Engineer: Which surface of the target does this nanobody cover? The target is a plasmid stabilization system protein from an unclassified Flavobacterium, possibly a single domain of it. Both chains are numbered sequentially from their first residue as shown, not by an antibody scheme.

Target: MVPKEIVWSTLSEIQFKTILEFYYYRNGNANYSMKFLSEVEDLLETLSKTPFIGRLTSNKFTRVIPVKKYLIFYEIRENTIEIVAFWDNRQDSEKRKVR
Starting nanobody: DVQLQASGGGSVQAGGSLRLSCVASQNFDRFGFPGWYRQVPGSQRERVALIVDKILFYAGSVEGRFTISRDNAKNSIYLQMNNLKPEDSAVYYCRAQRGRTYWGQGTQVTVSS

Predicted structure:
């Protein structure tokens, strides 16, 4: 099987940037942010090869997979995996469109 | 599709300097996570420097010696490499992301003792 290409939505890119910036300012250095970025990249590489490993959400087409305390929401397409949201797992569930 | 073109590599003695350039076919301020990566044959590509919004991130091995910068008017990012060491020898790739990830073709940096 050819791995599917990862494509980020504008929202999910902003959410991920915000997380990286949060750790940078909290820690006063880039060490954790860069480590977390690498962990996300590794997970997305696995996802590109095994797209169905995430839990199917209530809307029956968006899937979710955890990374540390965050949730990655994604949708599988013919040749791509679209990253649609990137949430802190501790956020109020009413703010998420899917569960 | 977006094309990234990296240049500025070459051979230099330890302690020397080089400046890498990466020109995009589209404006870099429309791309997330512009950065420089490097790869030695047989190893994984490693991150050297990254821009996240206004924040500059560097690998620990290059911090204080390398500077990433962006010039939106020229659709370019740069990597100023000072006090080069033999372990900095690699093919350097620029990268940008907007939905998809785009890579430049690479430019060879060789640092001799």
């Amino acid at each position: 099987m050819v791995p599917k290409e990862i494509v980020w939505s504008t929202l999910s890119e902003i959410q991920f940037k915000t997380i990286l910036e949060f750790y940078y300012y909290r820690n006063g250095n880039a060490n954790y942010s860069m480590k977390f970025l690498s962990e996300v990249e590794d997970l997305l590489e696995t996802l590109s090869k095994t797209p169905f490993i995430g839990r199917l959400t209530s809307n029956k087409f968006t899937r979710v997979i955890p990374v540390k305390k965050y949730l990655i929401f994604y949708e599988i397409r013919e040749n791509t995996i679209e990253i649609v949201a990137f949430w802190d797992n501790r956020q109020d569930s009413e703010k998420r469109k899917v569960r | 599709d977006v094309q990234l073109q990296a240049s500025g590599g070459g051979s230099v003695q330890a302690g020397g300097s080089l400046r890498l350039s990466c020109v995009a076919s589209q404006n870099f301020d429309r791309f997330g996570f512009p950065g420089w990566y490097r790869q030695v044959p047989g190893s994984q590509r490693e991150r050297v420097a990254l821009i996240v919004d206004k924040i500059l991130f560097y690998a620990g091995s290059v911090e204080g010696r390398f500077t990433i910068s962006r010039d939106n008017a020229k659709n370019s990012i740069y990597l100023q490499m000072n006090n080069l060491k033999p372990e900095d020898s690699a093919v350097y790739y620029c990268r940008a992301q907007r939905g998809r990830t785009y890579w430049g073709q690479g430019t060879q940096v060789t640092v001799s003792s």

Analyst: It covers a face built from helices and one strand, with greasy patches ringed by acidic residues. The strand offers the target's Glu5 to Trp8. The helices offer Glu13, Phe16, Lys17, Leu20, Glu21 and Tyr24, then Ala30, Ser33, Met34, Leu37, Glu41 and Asp42. Everything here, structures and binding effects alike, is computed by a prediction model, and real binding may differ.

Engineer: And how does the starting nanobody meet that face?

Analyst: In CDR1, binder Phe33 sits against Phe16, Lys17 and Leu20. Framework Arg47 forms a salt bridge with Glu41, a hydrogen bond with Ser38, and contacts with Met34 and Leu37. In CDR2, Val52 touches Lys17 and Glu21, Ile55 reaches Glu21, Tyr24 and Tyr25, and Phe57 covers Tyr24, Ala30, Ser33 and Met34. Asp53 lies near Glu21, negative facing negative. In CDR3, Gln97 hydrogen-bonds Glu13, Gly99 uses its backbone to bond Trp8 and Glu13, and Arg100 pairs with Glu5 while touching Val7.

Engineer: The first step is p.Asp29Ser, in CDR1. Asp29 has no lasting contact with the target. Does the mutation bring about stronger binding than that of the parent, here the starting design?

Analyst: No; predicted binding matches the parent, which stays in place. Ser29 makes no lasting contact either, and the only interface change is that Val52 lets go of Glu21. A residue this far from the target probably has little direct say.

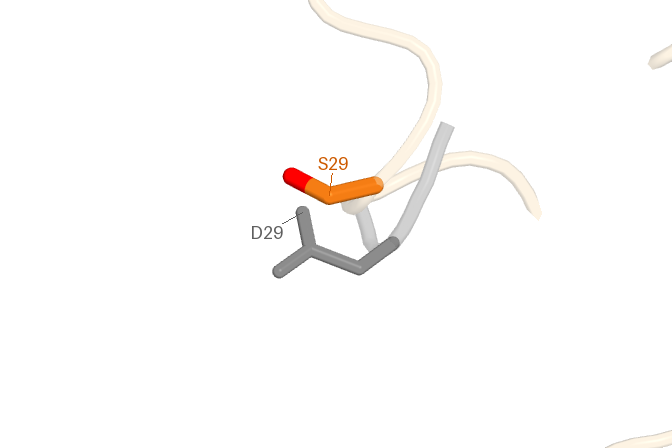
Close-up of p.Asp29Ser, with the old side chain gray and the new one orange; target residues would be blue, but none is close enough to be drawn. Throughout, dashed lines are the polar contacts of just the one model drawn; only those that persist from model to model count as bonds in the text.

Engineer: Next, three CDR2 mutations together: p.Asp53Ser/p.Leu56Pro/p.Phe57Met. Asp53 faces Glu21, Leu56 touches nothing lasting, and Phe57 covers Tyr24, Ala30, Ser33 and Met34. In which direction does affinity shift?

Analyst: Upward; the predicted affinity rises, and this triple mutant becomes the parent. Ser53 now hydrogen-bonds Glu21, Met57 keeps all four of Phe57's contacts, and Pro56 still touches nothing. Nearby, Leu50 gains Met34 and Leu37, while Val52 trades Glu21 for Leu20. Swapping a negative charge for a neutral polar group beside Glu21 plausibly helps, but the three mutations aren't separated.

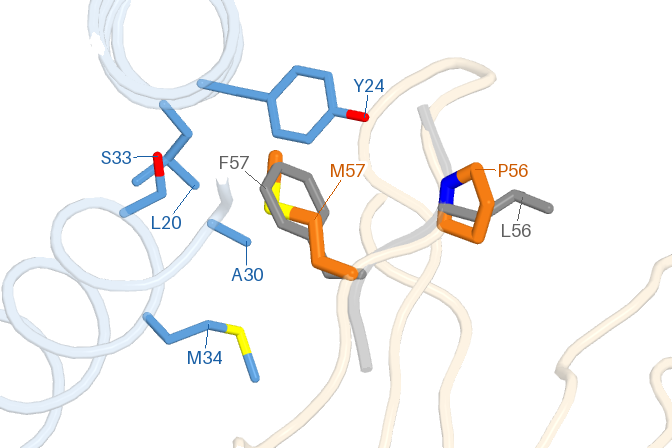
Close-up of p.Leu56Pro/p.Phe57Met, with target residues Leu20, Tyr24, Ala30, Ser33 and Met34.

Engineer: Should p.Leu50Lys/p.Ala59Pro go into the affinity-maturation round? Both sit in CDR2. Leu50 rests on Met34 and Leu37, and Ala59 only grazes Met34.

Analyst: No; the pair is predicted to undermine binding by a large margin, so the parent stays. Lys50 gains a salt bridge with Glu41 and keeps Leu37, but gives up Met34. Pro59 still only grazes Met34, and Arg47 loses Leu37. A charged side chain probably suits this greasy patch poorly, even with an acid in reach, though Pro59 may share the blame.

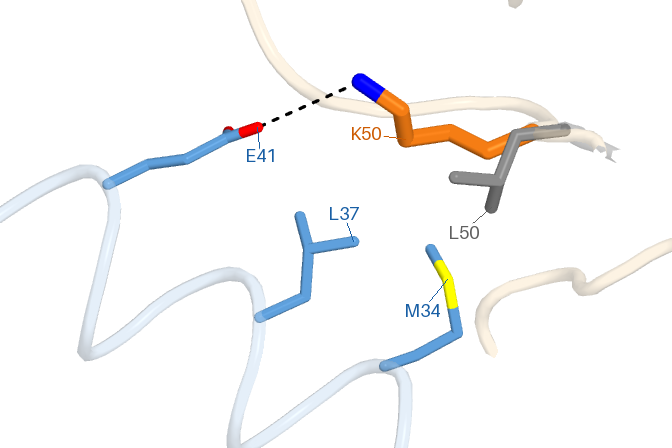
Close-up of p.Leu50Lys, with target residues Met34, Leu37 and Glu41.

Engineer: What's the binding outcome of p.Gly99Met/p.Arg100Tyr, in CDR3? Gly99 bonds Trp8 and Glu13 through its backbone, and Arg100 forms a salt bridge with Glu5 and touches Val7.

Analyst: A large predicted reduction; the parent is kept. Met99 holds the backbone pairing with Trp8 and touches Val7, but its backbone bond to Glu13 disappears, as does Gln97's hydrogen bond to Glu13. Tyr100 still lies against Glu5 and Val7, but without the salt bridge. Losing polar and charged partners for two acids fits the drop, though the step can't divide it between the mutations.

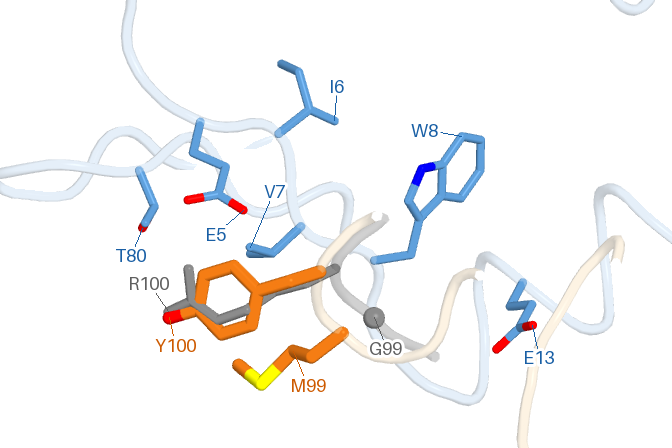
Close-up of p.Gly99Met/p.Arg100Tyr, with target residues Glu5, Ile6, Val7, Trp8, Glu13 and Thr80.

Engineer: Now p.Arg98Lys, also in CDR3. Arg98 makes only marginal contact with Glu13. Does this mutation give stronger binding than the parent's?

Analyst: No; the prediction puts it level with the parent, which is retained. Lys98 has the same marginal contact with Glu13. The positive charge is preserved and little was at stake, so a flat result is unsurprising.

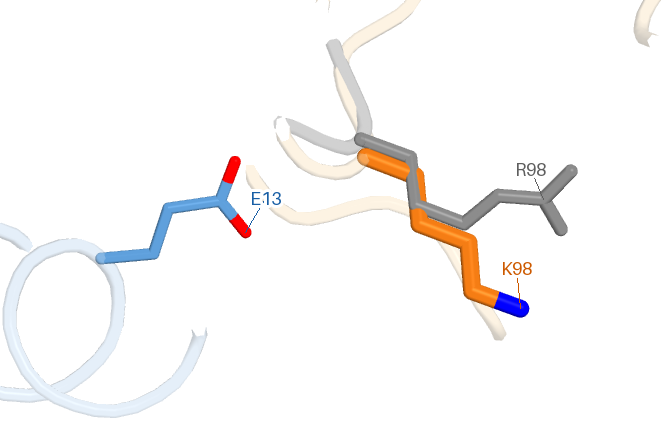
Close-up of p.Arg98Lys, with target residue Glu13.

Engineer: Predict the direction in which p.Ala59Val/p.Arg98Ser shifts affinity for the target. Ala59 brushes Met34, and Arg98 brushes Glu13.

Analyst: Neither direction; affinity is likely unchanged, and the parent holds. Val59 and Ser98 make the same light contacts as before, although Leu50 loses its touch on Met34. Ser98 has no charge, so a positive charge at 98 doesn't appear essential, unless Val59 is masking a cost.

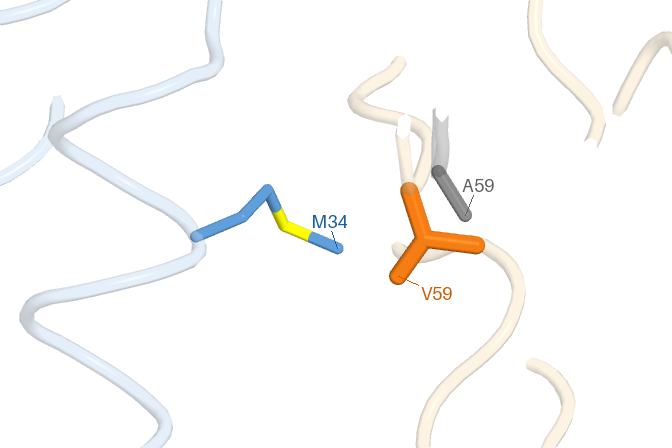
Close-up of p.Ala59Val, with target residue Met34.

Engineer: Should p.Asp29Ser/p.Gly32Ser go into the affinity-maturation round? Both are in CDR1. Asp29 has no lasting partner, and Gly32 only skims Lys17.

Analyst: Yes; the pair is predicted to boost binding, and it becomes the parent. Ser32 now hydrogen-bonds both Glu13 and Lys17, while Ser29 still touches nothing. A small polar side chain suits those two charged neighbors. Because p.Asp29Ser alone was neutral in the starting design, Ser32 is the likelier contributor, but it isn't tested by itself.

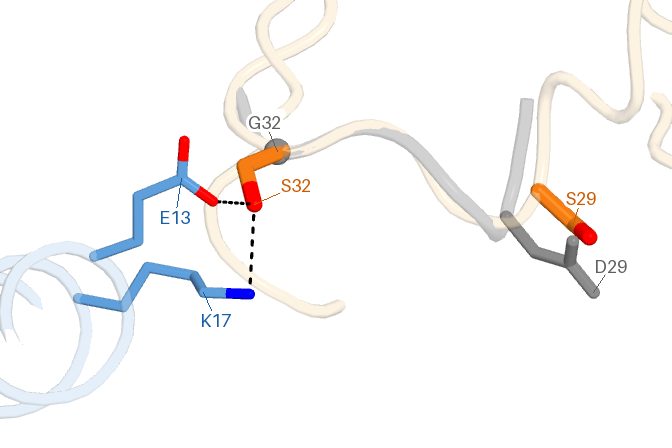
Close-up of p.Asp29Ser/p.Gly32Ser, with target residues Glu13 and Lys17.

Engineer: What's the binding outcome of p.Gln97Tyr, in CDR3? In the parent, Gln97 lies against Trp8 and Glu13 and hydrogen-bonds Glu13.

Analyst: A large predicted reduction, so the parent remains. Tyr97 keeps Trp8 but loses Glu13 altogether, and Gly99's backbone bond to Glu13 goes too. There are gains: Arg95 forms a salt bridge with Glu41, Ser32 touches Glu13, and Arg47 touches Ser38. They evidently don't compensate in the prediction, perhaps because Glu13 loses two hydrogen bonds at once.

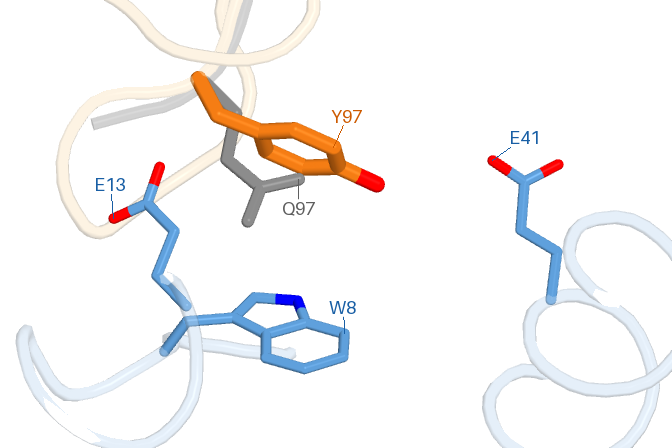
Close-up of p.Gln97Tyr, with target residues Trp8, Glu13 and Glu41.

Engineer: The same position again, with p.Gln97His. Gln97 has the contacts just described. Does histidine bring about stronger binding than that of the parent?

Analyst: No, predicted binding weakens, though less severely than with tyrosine, and the parent stays. His97 keeps the contacts with Trp8 and Glu13 and the hydrogen bond to Glu13, and Arg95 again pairs with Glu41. On contacts alone it looks at least equal, so they don't explain the loss.

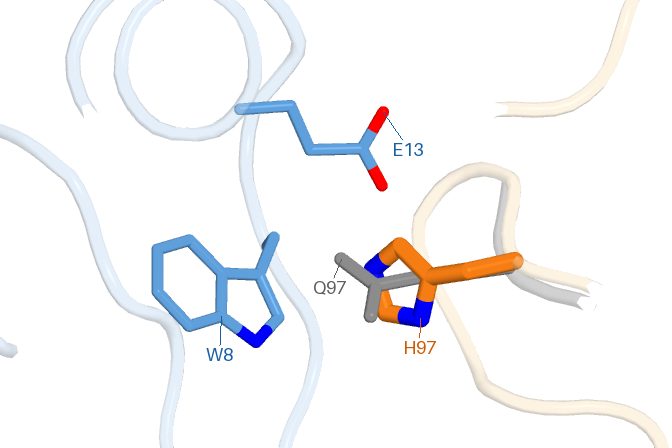
Close-up of p.Gln97His, with target residues Trp8 and Glu13.

Engineer: Predict the direction for p.Ala59Tyr/p.Gln97Arg/p.Arg100Tyr. Ala59 grazes Met34, Gln97 holds Trp8 and Glu13, and Arg100 pairs with Glu5 and touches Val7.

Analyst: Downward; affinity likely drops, and the parent is unchanged. Tyr59 lies over Met34 and hydrogen-bonds its backbone. Arg97 keeps Trp8 and forms salt bridges with Glu13 and Glu41, the latter also paired with Arg95. Tyr100 keeps Glu5 and Val7 in contact but loses the salt bridge. Ser32 drops its bond to Glu13, and Arg47 shifts from Met34 to Ser38. The lost charge pair at Glu5 may weigh against the gains, but three mutations together leave that open.

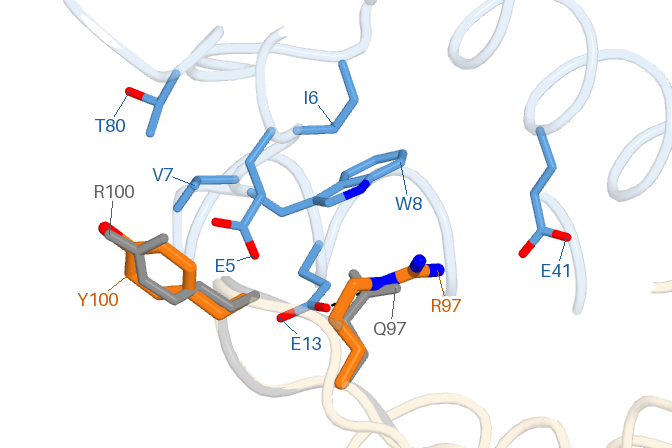
Close-up of p.Gln97Arg/p.Arg100Tyr, with target residues Glu5, Ile6, Val7, Trp8, Glu13, Glu41 and Thr80.

Engineer: Should p.Pro34Leu go into the affinity-maturation round? Pro34 is in CDR1, beside Phe33, and has no lasting contact with the target.

Analyst: Yes; it is predicted to boost binding, and it becomes the parent. Leu34 doesn't touch the target either, so any effect is indirect. Phe33 adds Glu13 to its contacts, and Arg47 gains Ser38 and a salt bridge with Asp42. In exchange, Ser32 loses its bond to Glu13, and Arg47 loses Leu37 and its bond to Met34's backbone. The extra charge pair with Asp42 may help.

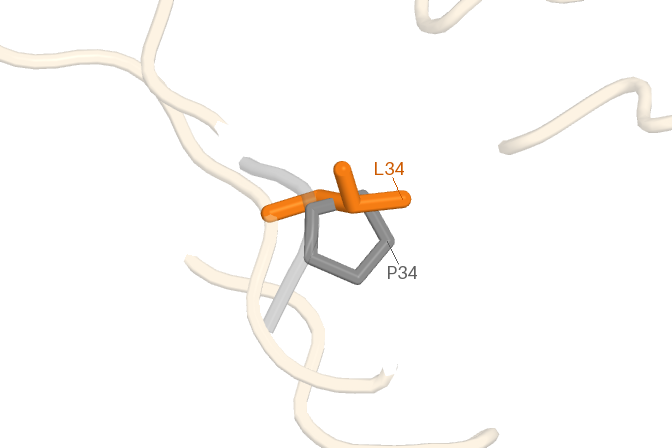
Close-up of p.Pro34Leu, with no target residue close enough to be drawn.

Engineer: What's the binding outcome of p.Ile55Thr/p.Gly99Phe? Ile55, in CDR2, rests on Glu21 and Tyr24. Gly99, in CDR3, bonds Trp8 and Glu13 through its backbone.

Analyst: A large predicted reduction, and the parent is kept. Thr55 still touches Tyr24 and hydrogen-bonds Tyr25, but leaves Glu21. Phe99 retains both backbone bonds and adds Ser9 and Thr10. Ser32 regains Glu13, Tyr37 meets Glu41, and Phe33 leaves Glu13. One plausible factor is a large greasy ring placed against two polar residues, but the smaller, more polar Thr55 could also contribute.

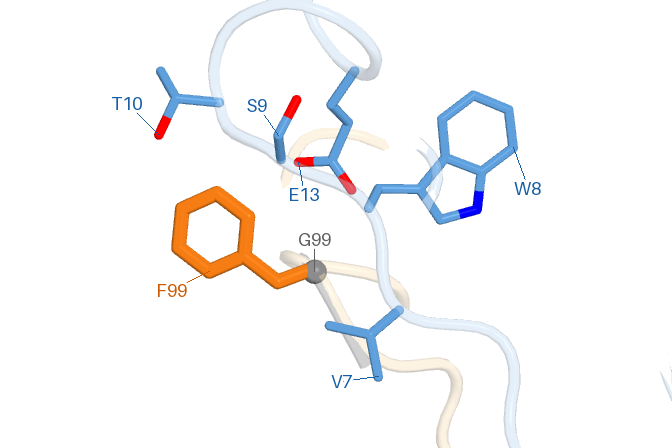
Close-up of p.Gly99Phe, with target residues Val7, Trp8, Ser9, Thr10 and Glu13.

Engineer: Does p.Ile55Met bring about stronger binding than the parent's? Ile55 covers Glu21 and Tyr24.

Analyst: No; predicted binding matches the parent, which stays. Met55 keeps both residues and also reaches Leu20 and Tyr25. One greasy side chain replaces another, which fits the even result, and the added contacts bring no visible benefit.

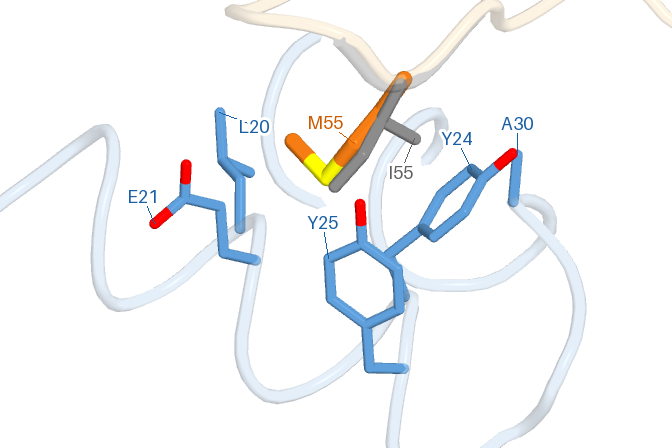
Close-up of p.Ile55Met, with target residues Leu20, Glu21, Tyr24, Tyr25 and Ala30.

Engineer: Predict the direction for p.Leu34Pro/p.Ser53Asp/p.Met57Leu. The first two restore starting residues. Leu34 touches nothing on the target, Ser53 hydrogen-bonds Glu21, and Met57 covers Ala30, Ser33 and Met34.

Analyst: Downward; affinity likely drops by a large amount, so the parent stands. Asp53 again puts a negative charge near Glu21 in place of a hydrogen bond. With Pro34 back, Phe33 leaves Glu13 and Arg47 loses Asp42, although Ser32 bonds Glu13 again, Arg47 recovers Leu37 and Ile55 adds Tyr25. Leu57 keeps all of Met57's contacts. Renewed charge repulsion is a reasonable suspect, not an isolated cause.

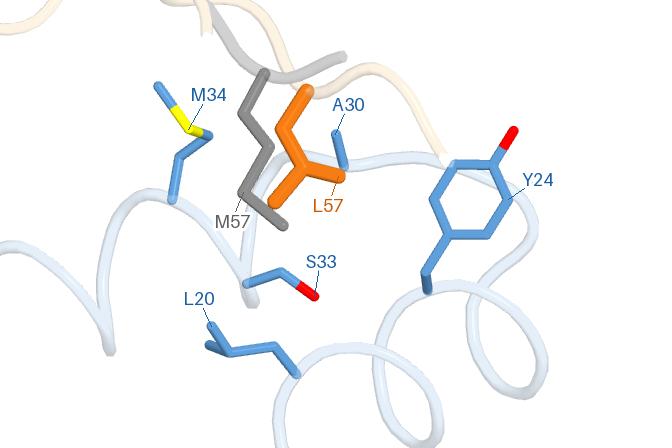
Close-up of p.Met57Leu, with target residues Leu20, Tyr24, Ala30, Ser33 and Met34.

Engineer: Should p.Thr101Ile, at the end of CDR3, go into the affinity-maturation round? Thr101 has no lasting contact.

Analyst: Optional; predicted binding seems unaffected, and the parent is retained. Ile101 gains no more than a faint touch on Ile6, probably too little to matter.

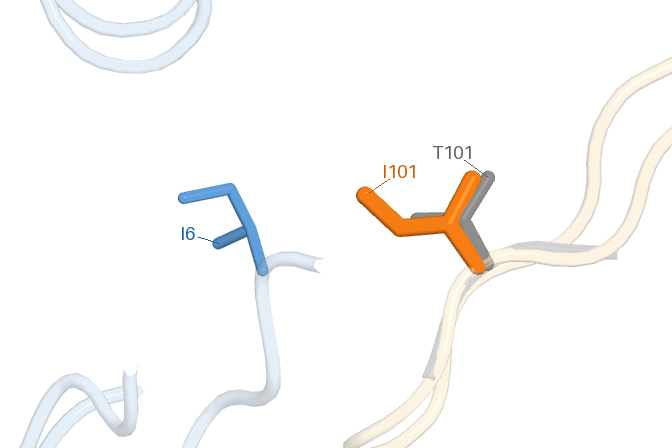
Close-up of p.Thr101Ile, with target residue Ile6.

Engineer: What's the binding outcome of p.Ser32Met/p.Leu50Gly/p.Gly99Gln? Ser32 skims Lys17, Leu50 covers Met34 and Leu37, and Gly99 bonds Trp8 and Glu13 through its backbone.

Analyst: A large predicted reduction; the parent stays. Met32 settles against Glu13 and Lys17, but Gly50 touches nothing. Gln99 keeps the backbone pairing with Trp8 and adds a side-chain bond to Trp8's backbone, yet its own backbone bond to Glu13 is gone. Gln97 also loses Glu13, and Phe33 loses Leu20. Removing leucine's greasy side chain probably costs something, but the shares can't be assigned.

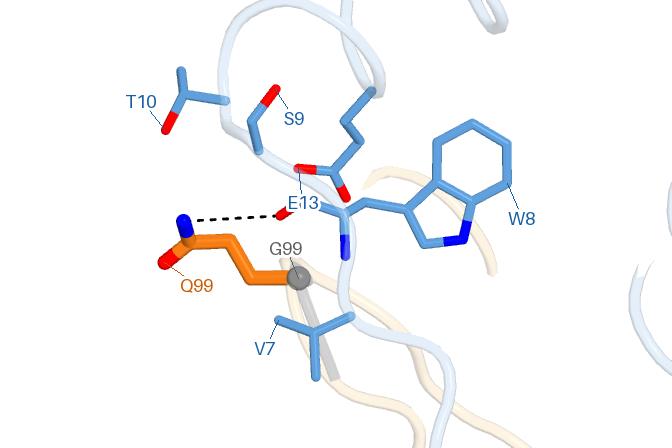
Close-up of p.Gly99Gln, with target residues Val7, Trp8, Ser9, Thr10 and Glu13.

Engineer: Does p.Ile55Val/p.Tyr58Thr bring about stronger binding than that of the parent? Ile55 rests on Glu21 and Tyr24, and Tyr58 grazes Met34.

Analyst: No, predicted binding weakens, and the parent is kept. Val55 touches Tyr24 and Tyr25 but not Glu21, and Thr58 only grazes Ala30 and Met34. Ser32 regains Glu13, while Arg47 swaps Met34 for Leu37. Valine is smaller than isoleucine, which may reduce coverage here, but Thr58 could matter as well.

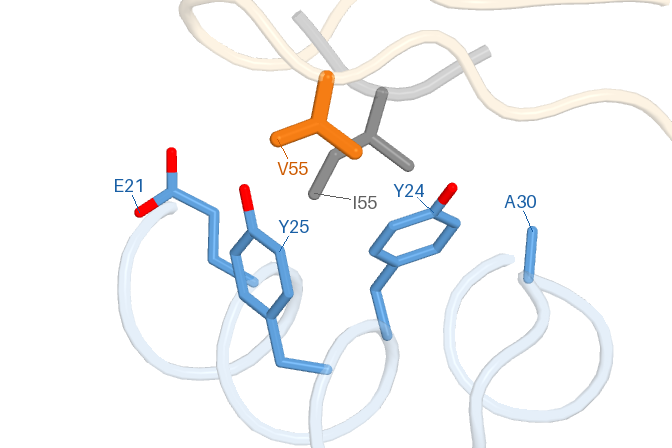
Close-up of p.Ile55Val, with target residues Glu21, Tyr24, Tyr25 and Ala30.

Engineer: Which design stands as the overall best?

Analyst: The parent set by p.Pro34Leu. Relative to the start it carries p.Asp29Ser/p.Gly32Ser/p.Pro34Leu/p.Asp53Ser/p.Leu56Pro/p.Phe57Met, and it is predicted to bind far better.

Best design: DVQLQASGGGSVQAGGSLRLSCVASQNFSRFSFLGWYRQVPGSQRERVALIVSKIPMYAGSVEGRFTISRDNAKNSIYLQMNNLKPEDSAVYYCRAQRGRTYWGQGTQVTVSS

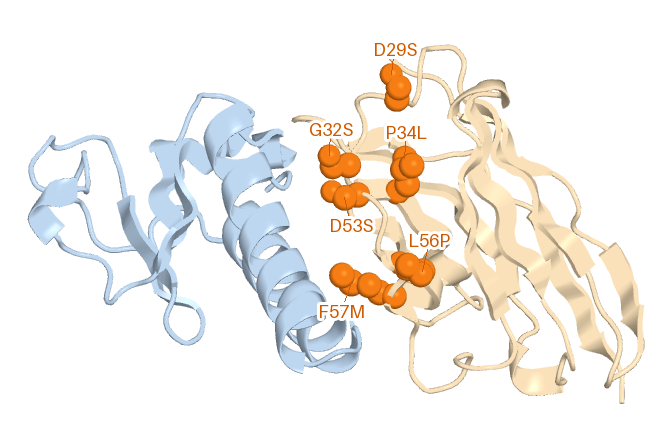
The whole final complex, with the target pale blue, the binder pale orange, and the side chains that differ from the start as orange spheres.

Engineer: So what does this target want from a binder?

Analyst: The predictions favor greasy side chains over the helices. Phe33 covers Phe16, Lys17 and Leu20, though it is never varied. Leu50 sits over Met34 and Leu37, and both sets containing a replacement, lysine or glycine, fall sharply. Position 55 accepts isoleucine or methionine, while valine and threonine appear only in weaker combinations. Methionine at 57 belongs to a favorable set, but its own share is unknown.

Engineer: And around the acidic residues?

Analyst: They favor positive or neutral polar partners in the right places. Arg47 serves Glu41 and Asp42, and Arg100 serves Glu5; tyrosine at 100 occurs only in losing sets. Gln97 suits Glu13 better than tyrosine or histidine, and arginine there fares poorly in company. Serine at 53 looks preferable to aspartate beside Glu21, again judging from grouped mutations. Gly99 is best left alone, since every set replacing it drops sharply.

Engineer: What should a designer avoid?

Analyst: Negative charge near Glu21, bulk at 99, and charge over the Met34 and Leu37 patch, even when it earns a salt bridge. Counting contacts is also risky, as histidine at 97 shows. Positions 98 and 101 look tolerant of the changes tried, and Leu34 is a reminder that a residue touching nothing on the target can still shift the prediction.